# Side-chain changes at the interface between a nanobody and an EthD family reductase

The target is a bacterial EthD family reductase: MIQVSVMYANTPGARFDFDYYNGPHVDLVRRTLEPAGLVELRNLKGIGGGEPGSEPPYLVIGLLTFNTMEDIPNYTDLQPIIQVNEVMP

The starting nanobody, numbered sequentially rather than by an antibody scheme, is: QVQLVESGGGLVQPRGSLRLSCAASGFTGSPLAVSWYRQAPGKEREMVSTIIIPLGFINYSDSVKGRFTISRDNAKNTVYLHMNSLKPEDTAVYYCNAEYPDGNPWGQGTQVTVSS

Modelled complex:
Amino acid sequence: MIQVSVMYANTPGARFDFDYYNGPHVDLVRRTLEPAGLVELRNLKGIGGGEPGSEPPYLVIGLLTFNTMEDIPNYTDLQPIIQVNEVMP
Amino acid sequence: QVQLVESGGGLVQPRGSLRLSCAASGFTGSPLAVSWYRQAPGKEREMVSTIIIPLGFINYSDSVKGRFTISRDNAKNTVYLHMNSLKPEDTAVYYCNAEYPDGNPWGQGTQVTVSS
Repeated sequence: MIQVSVMYANTPGARFDFDYYNGPHVDLVRRTLEPAGLVELRNLKGIGGGEPGSEPPYLVIGLLTFNTMEDIPNYTDLQPIIQVNEVMP
Repeated sequence: QVQLVESGGGLVQPRGSLRLSCAASGFTGSPLAVSWYRQAPGKEREMVSTIIIPLGFINYSDSVKGRFTISRDNAKNTVYLHMNSLKPEDTAVYYCNAEYPDGNPWGQGTQVTVSS
């Protein structure tokens, strides 16, 4: 099982519409990716870093679950930060 | 503010080809997704193709699948719609729409006319 992490960095002055990202954008992603093998989509909103009271390093982390690596096309965009993971048993 | 400008529309004969461009200006980052829509006179706007930019997933409506191709040039902040084997039914105003973390702009549209 493969899970792709899509991470939007928390940079000074960054603006992010969380309601749009977790609503209409999710709808578009599901329509586009479910036929292509998407099993699960989960968005995480950053609320803090590792130190108490610190800012989160990422505003949003999107988690996309696929059965196999073959369902994931080649990507070339360096933003947002993308990591492809194998889910450990 | 990001602004989108479509170009490349025009009059073409059946079975002809066109390449539409959606160029972004006032750039502040990569879009989340870019979609092409079209609207024929008296019809509702319909999705033609979508690219999910961070991962490169692509979808096509059934009516254009196999004839149209969406692609992106990151260096130019431009998304293309390559239209082949055009039919009179493809006649419409074509719009691009981009999703950004902080906005969802639309272009003004470009007319495509396929003569019968």

Every structure and outcome described here is computationally predicted, not measured.

## Contacts across the three binding loops

The first trial, S30F, is level with the starting design by the score. In CDR1, the binder's Ser30 hydrogen-bonds to target Asp77, whereas phenylalanine lies against Tyr8, Gln79 and Pro80. The added packing may simply offset the lost bond. The starting sequence remains the working design.

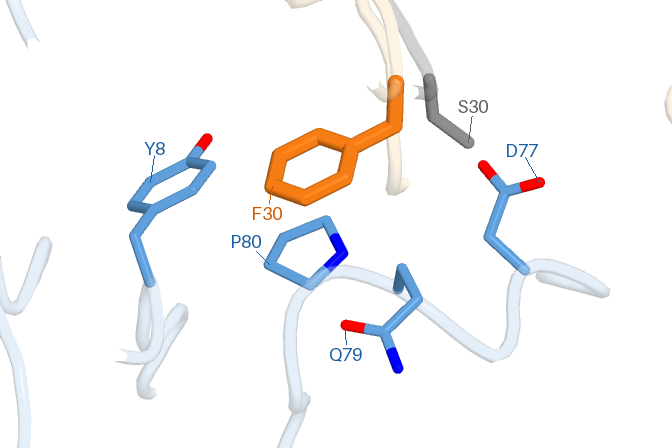
S30F, with the old side chain in gray, the new one in orange, and target Tyr8, Asp77, Gln79 and Pro80 in blue. The close-ups each come from a single predicted structure, whose polar contacts are dashed; the text goes by what most predictions agree on, which may be fewer bonds.

F57V, in CDR2, is inferior by the score and is discarded. The binder's Phe57 rests against a nonpolar patch formed by target Leu33, Ala36, Phe66 and Pro73. Valine is probably too short to span it, although the variant yields no reliable pose to inspect.

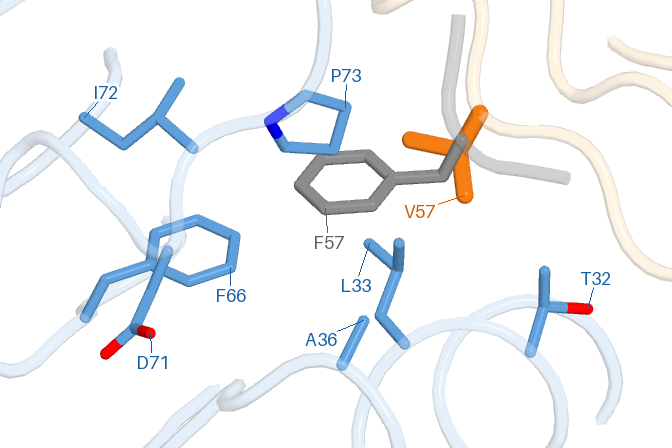
F57V beside target Leu33, Ala36, Phe66 and Pro73.

The CDR3 change E99L also proves inferior. The binder's Glu99 hydrogen-bonds to target Tyr20 and His25 and leans on the tyrosine. Leucine cannot form these bonds, which may explain why the variant cannot be placed with confidence. Glutamate stays.

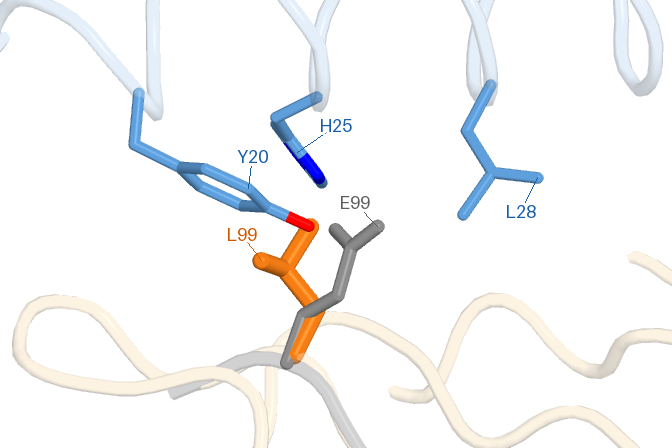
E99L laid onto the earlier design's pose, with target Tyr20, His25 and Leu28.

By the score, F57L+P101Q is inferior, and neither change is kept. It removes the ring at binder position 57 together with Pro101 of CDR3, which touches target Phe16 and shares a backbone hydrogen bond with Asp17. Proline's rigidity may support that bond, but the resulting pose is uncertain and the two effects cannot be separated.

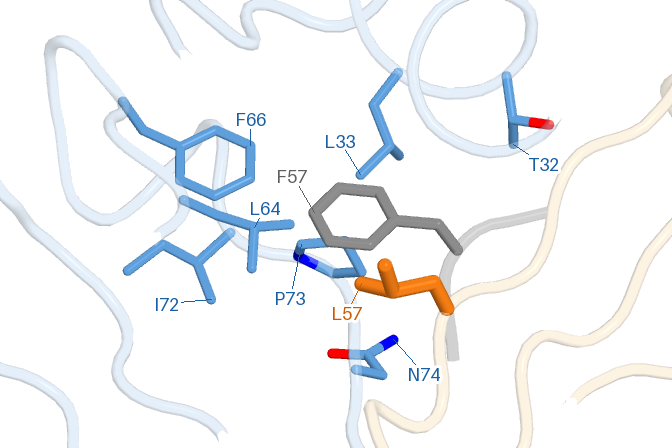
F57L near target Leu33, Leu64, Phe66 and Pro73.

L32W, in CDR1, is superior by the score. The binder's Leu32 contacts target Tyr8, Tyr21 and His25; tryptophan keeps these partners and also reaches Phe16 and Tyr20. Its broad indole ring appears to fill this aromatic pocket more completely. Trp32 enters the working design.

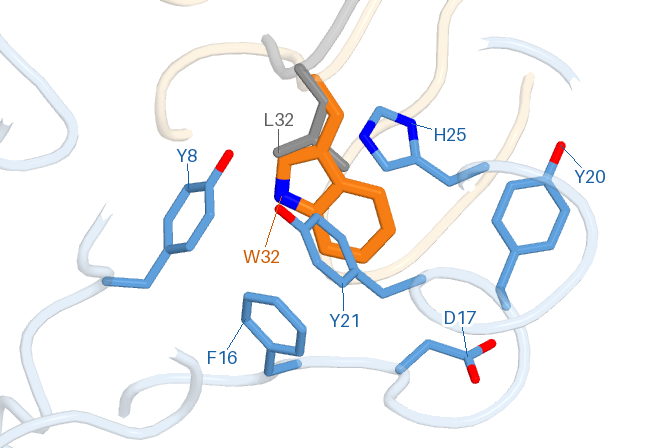
L32W among target Tyr8, Phe16, Tyr20, Tyr21 and His25.

## CDR2 and CDR3 along the target's helices

The pair T50I+N104G is far inferior and is dropped. In CDR2, isoleucine retains the contact that Thr50 makes with target Leu28 and adds Thr32. In CDR3, glycine gives up both the hydrogen bond and the packing of Asn104 against target Tyr20. The binder shifts: its Trp32 leaves target Tyr8, Phe16 and Tyr20 for Val6 and Val29, and its Leu55 gains a backbone hydrogen bond to target Asn74. Disturbance of the aromatic pocket is a plausible cause, attributable to neither change alone.

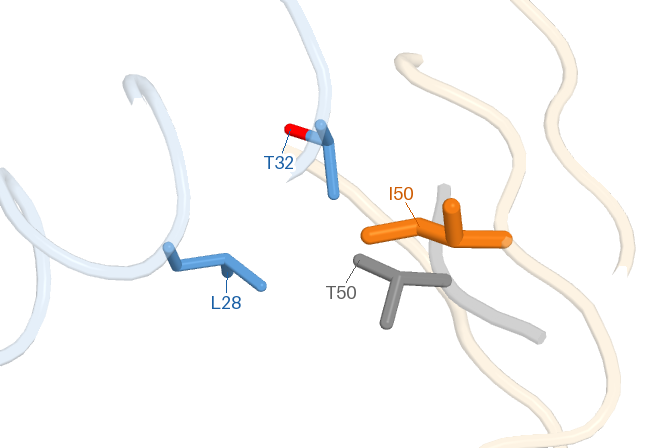
T50I with target Leu28 and Thr32.

I53V leaves the score essentially unchanged and is not adopted. This CDR2 isoleucine only grazes target Asp77, and valine has no lasting contact, so little seems to be at stake.

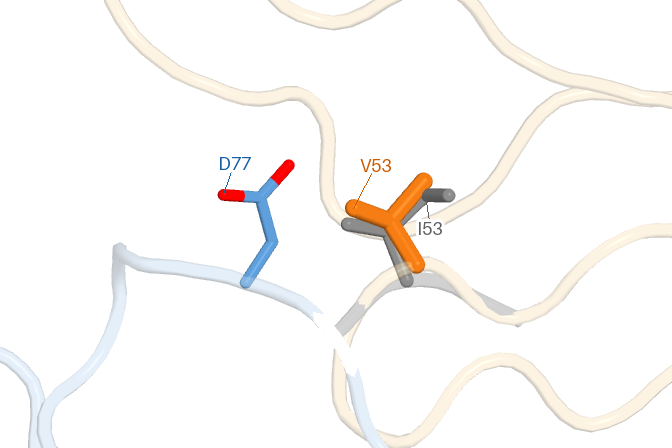
I53V near target Asp77.

With N59Y, the binder is again on a par with the working design. Both CDR2 side chains lie against target Thr32. Elsewhere, binder Ser30 gains a hydrogen bond to target Asp77 and binder Met47 meets target Leu28 and Arg31, while binder Ile52 parts from target Val29 and Thr32. These gains and losses may cancel, and Asn59 is retained.

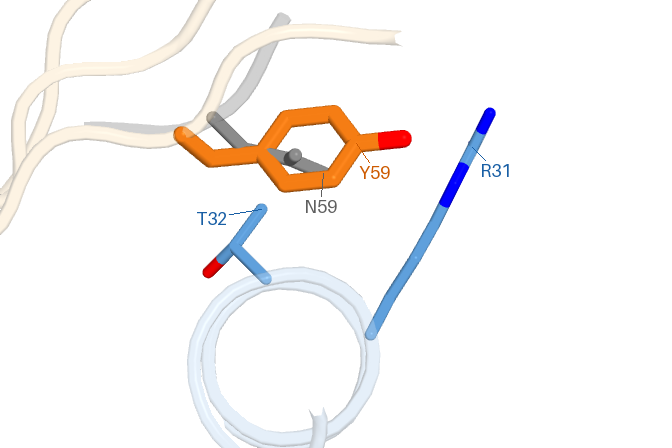
N59Y beside target Arg31 and Thr32.

F57Y+D102Y is inferior by the score and is set aside. The binder's Tyr57 keeps target Leu33 and Ala36 but loses Phe66 and Pro73, while Tyr102 in CDR3 contacts target Arg15 as the aspartate does. The pose moves, with binder Trp32 again exchanging target Tyr8, Phe16 and Tyr20 for Val6 and Val29, and binder Leu55 reaching target Ile72. Either the new hydroxyl at 57 or the replacement of an acidic residue beside arginine could contribute.

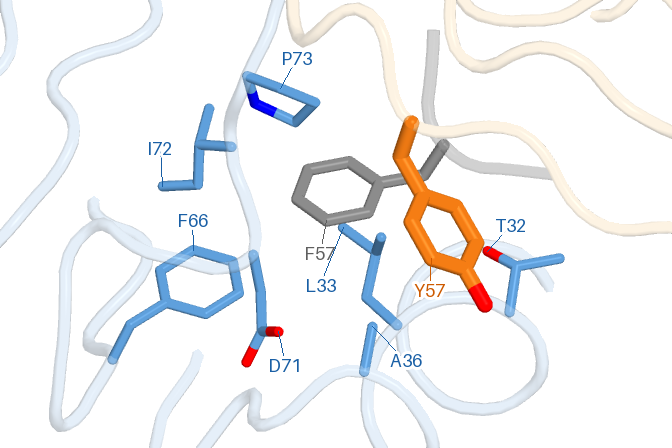
F57Y with target Leu33, Ala36, Phe66 and Pro73.

Made alone, F57L is markedly inferior and is rejected. Leucine still touches target Leu33 and Pro73 but no longer Ala36 or Phe66, and a hydrogen bond gained between binder Ser30 and target Asp77 does not compensate. Taken with the valine result, this suggests that the patch needs a broad, flat ring as well as hydrophobicity.

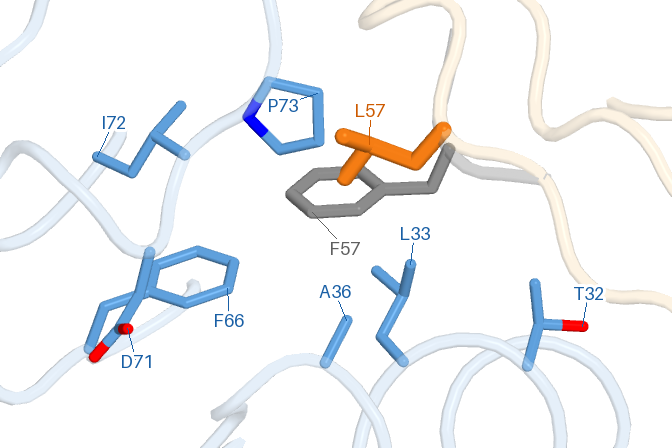
F57L facing target Leu33, Ala36, Phe66 and Pro73.

P54L, also in CDR2, gives a design far inferior by the score. Proline sits against target Val6 and Pro80, whereas leucine contacts Tyr8 and Pro80. Binder Trp32 also loses target Tyr20, and the salt bridge from framework Arg72 to target Asp77 breaks. The compact proline, which is kept, may hold the loop in a shape that lets neighbouring residues settle.

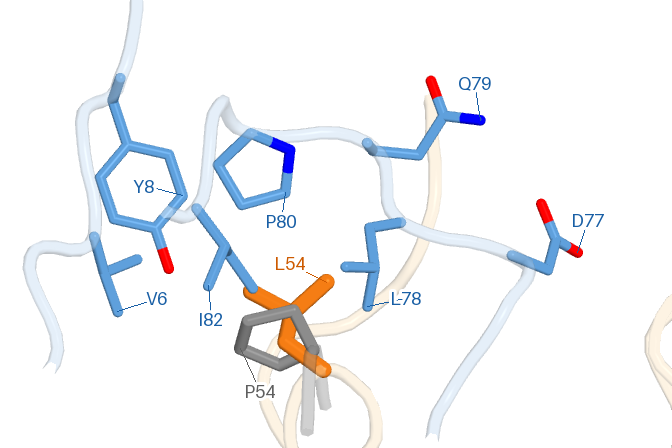
P54L near target Val6, Tyr8, Asp77 and Pro80.

The CDR2 pair I52E+I58A is superior by the score, and both changes join the working design. The binder's Ile52 contacts target Leu28, Val29, Thr32 and Leu33, of which glutamate keeps only Leu33. Binder position 58 merely brushes target Thr32 before and after. Binder Ala33 gains a contact with target Leu28, while the salt bridge from binder Arg72 to target Asp77 is lost. These contacts do not explain the improvement, and neither change can be credited separately.

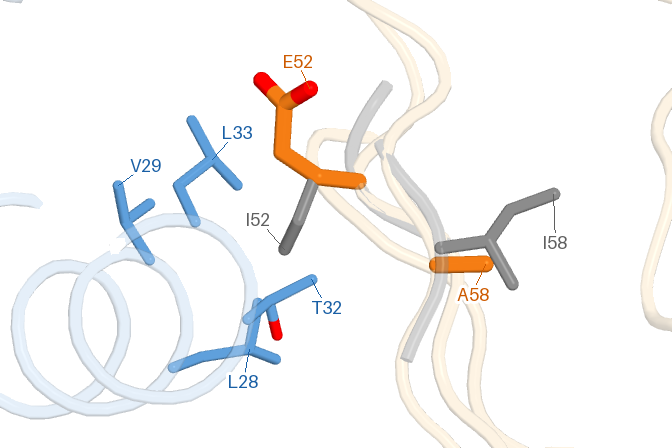
I52E+I58A with target Leu28, Val29, Thr32 and Leu33.

N104V, in CDR3, is superior to that design and is carried forward. Asparagine hydrogen-bonds to target Tyr20, whereas valine packs against it. Since binder Glu99 already offers this tyrosine a polar partner, a small nonpolar neighbour may suit its ring better.

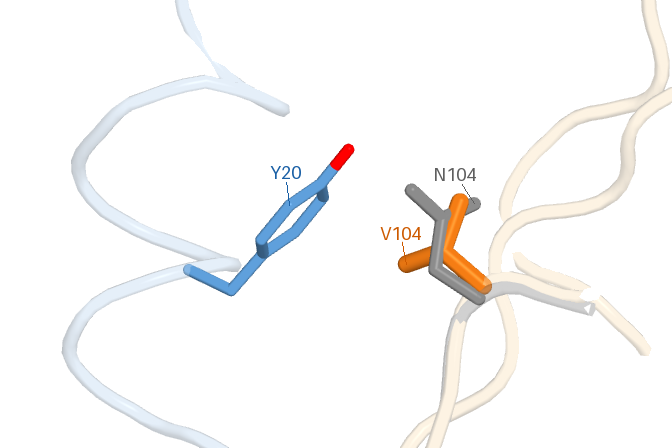
N104V beside target Tyr20.

## The CDR2 tip and the aromatic pocket

By the score, L55N+D102Q is far inferior, and the working design stands. The binder's Leu55 covers Val4 and Ile82 on the target's strands, and its Asp102 lies against target Arg15. The variant has no dependable pose. Placing a polar amide on a nonpolar surface may be costly, as may removing the charge beside arginine, but the trial cannot distinguish them.

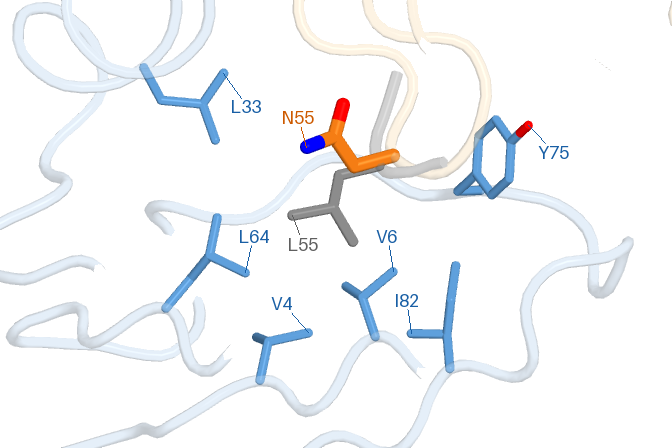
L55N laid onto the earlier design's pose, with target Val4, Val6, Leu64 and Ile82.

G56T makes no appreciable difference to the score and is not kept. This CDR2 glycine skims target Pro73, and threonine adds only a glancing contact with Tyr75. There seems to be room for a small side chain but little for it to grip.

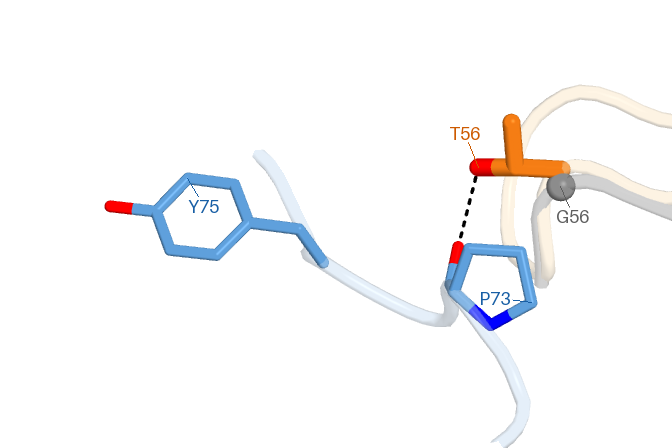
G56T near target Pro73 and Tyr75.

W32L+A58K is inferior to the working design and is discarded. Leucine retains target Tyr8, Tyr21 and His25 but loses Phe16 and Tyr20, while lysine, like alanine, scarcely reaches target Thr32. Binder Pro54 gains a backbone hydrogen bond with target Thr76. The emptier pocket is a plausible cause, though the pair alone cannot establish this.

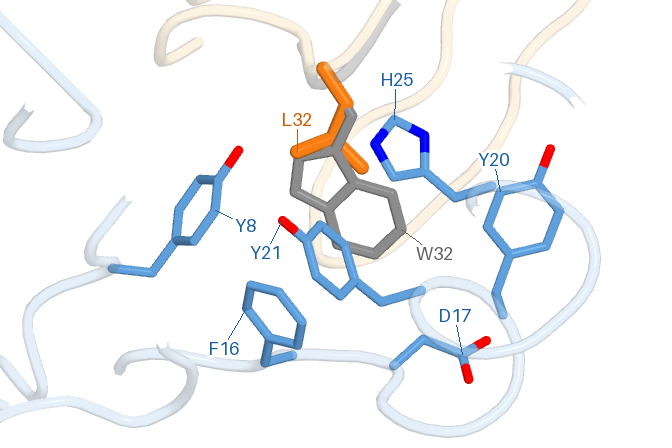
W32L among target Tyr8, Phe16, Tyr20, Tyr21 and His25.

The combination S30Y+F57Y is likewise inferior by the score and is not retained. Binder Ser30 by now only grazes target Gln79, whereas tyrosine packs against Leu78 and Gln79. Binder Phe57 contacts target Leu33, Ala36, Phe66, Asp71, Ile72 and Pro73; tyrosine trades the packing against Asp71 and Ile72 for a hydrogen bond to the Asp71 backbone. The contacts give no clear reason for the decline.

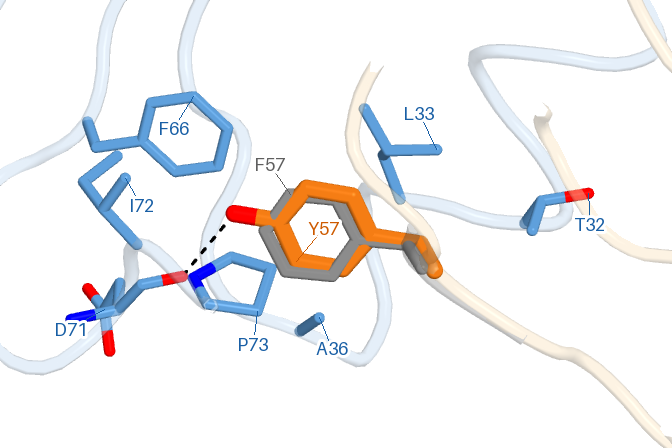
F57Y beside target Leu33, Phe66, Asp71, Ile72 and Pro73.

On its own, W32L is inferior, so tryptophan stays. The contacts with target Phe16 and Tyr20 disappear once more. The reversion is thus harmful even without A58K, supporting the inference that this pocket rewards a large ring.

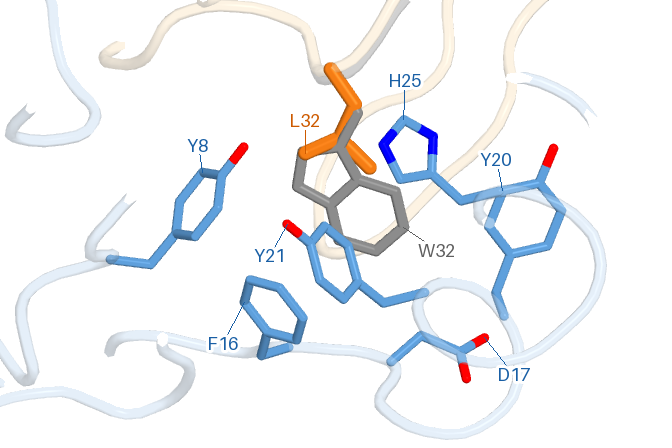
W32L with target Tyr8, Phe16, Tyr20, Tyr21 and His25.

F57Y alone is comparable to the working design by the score, and phenylalanine is kept. Tyrosine preserves the contacts with target Leu33, Ala36, Phe66 and Pro73, and its hydrogen bond to the Asp71 backbone may offset the lost packing against Asp71 and Ile72. This tolerance points to S30Y, alone or in combination, as the liability in S30Y+F57Y, even though phenylalanine at binder position 30 is neutral in the starting design. It casts weaker suspicion on D102Y, which belongs to an earlier background.

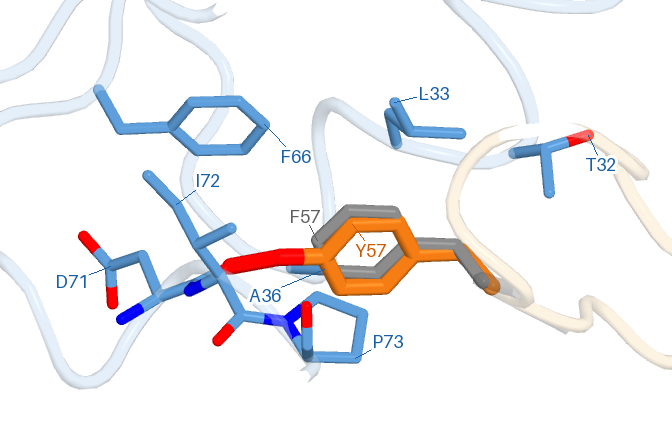
F57Y with target Leu33, Ala36, Phe66, Asp71, Ile72 and Pro73.

## The interface as a whole

The best design carries L32W+I52E+I58A+N104V, is far superior to the start by the score, and has a confidently predicted interface. Its sequence is: QVQLVESGGGLVQPRGSLRLSCAASGFTGSPWAVSWYRQAPGKEREMVSTIEIPLGFANYSDSVKGRFTISRDNAKNTVYLHMNSLKPEDTAVYYCNAEYPDGVPWGQGTQVTVSS

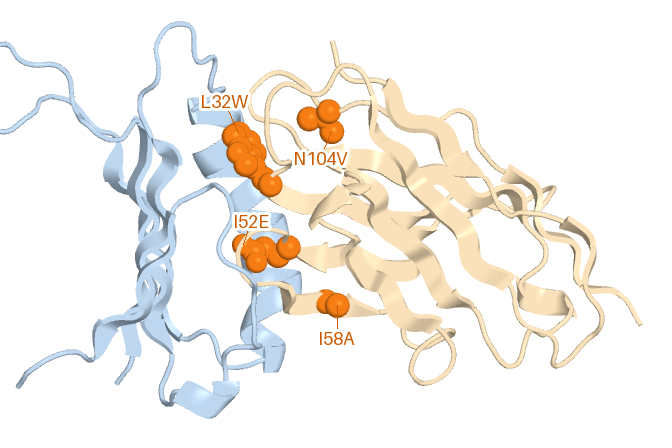
The whole final complex, with the target in pale blue, the binder in pale orange, and the side chains that differ from the start as orange spheres.

The predictions favor two aromatic anchors on the binder. Tryptophan at position 32 fills the pocket of target Tyr8, Phe16, Tyr20, Tyr21 and His25. Phenylalanine at position 57, or tyrosine in the final background, spans the patch around target Leu33, Ala36, Phe66 and Pro73. At target Tyr20, they favor hydrogen bonding from binder Glu99 together with nonpolar packing from binder Val104, and at target Val6 and Pro80 they favor binder Pro54.

Evidence for the binder's other positions comes largely from paired changes. It is consistent with keeping nonpolar Leu55 on the target's strands, Pro101 against target Phe16 and Asp102 beside target Arg15, and it supports Glu52 with Ala58 only as a pair.

The changes to avoid in the binder are smaller aliphatic residues at 32 or 57, leucine at 54 or 99, and combinations that draw Trp32 away from its aromatic partners. The substitutions tried at binder positions 30, 53, 56 and 59 bring no predicted benefit, even where they add contacts.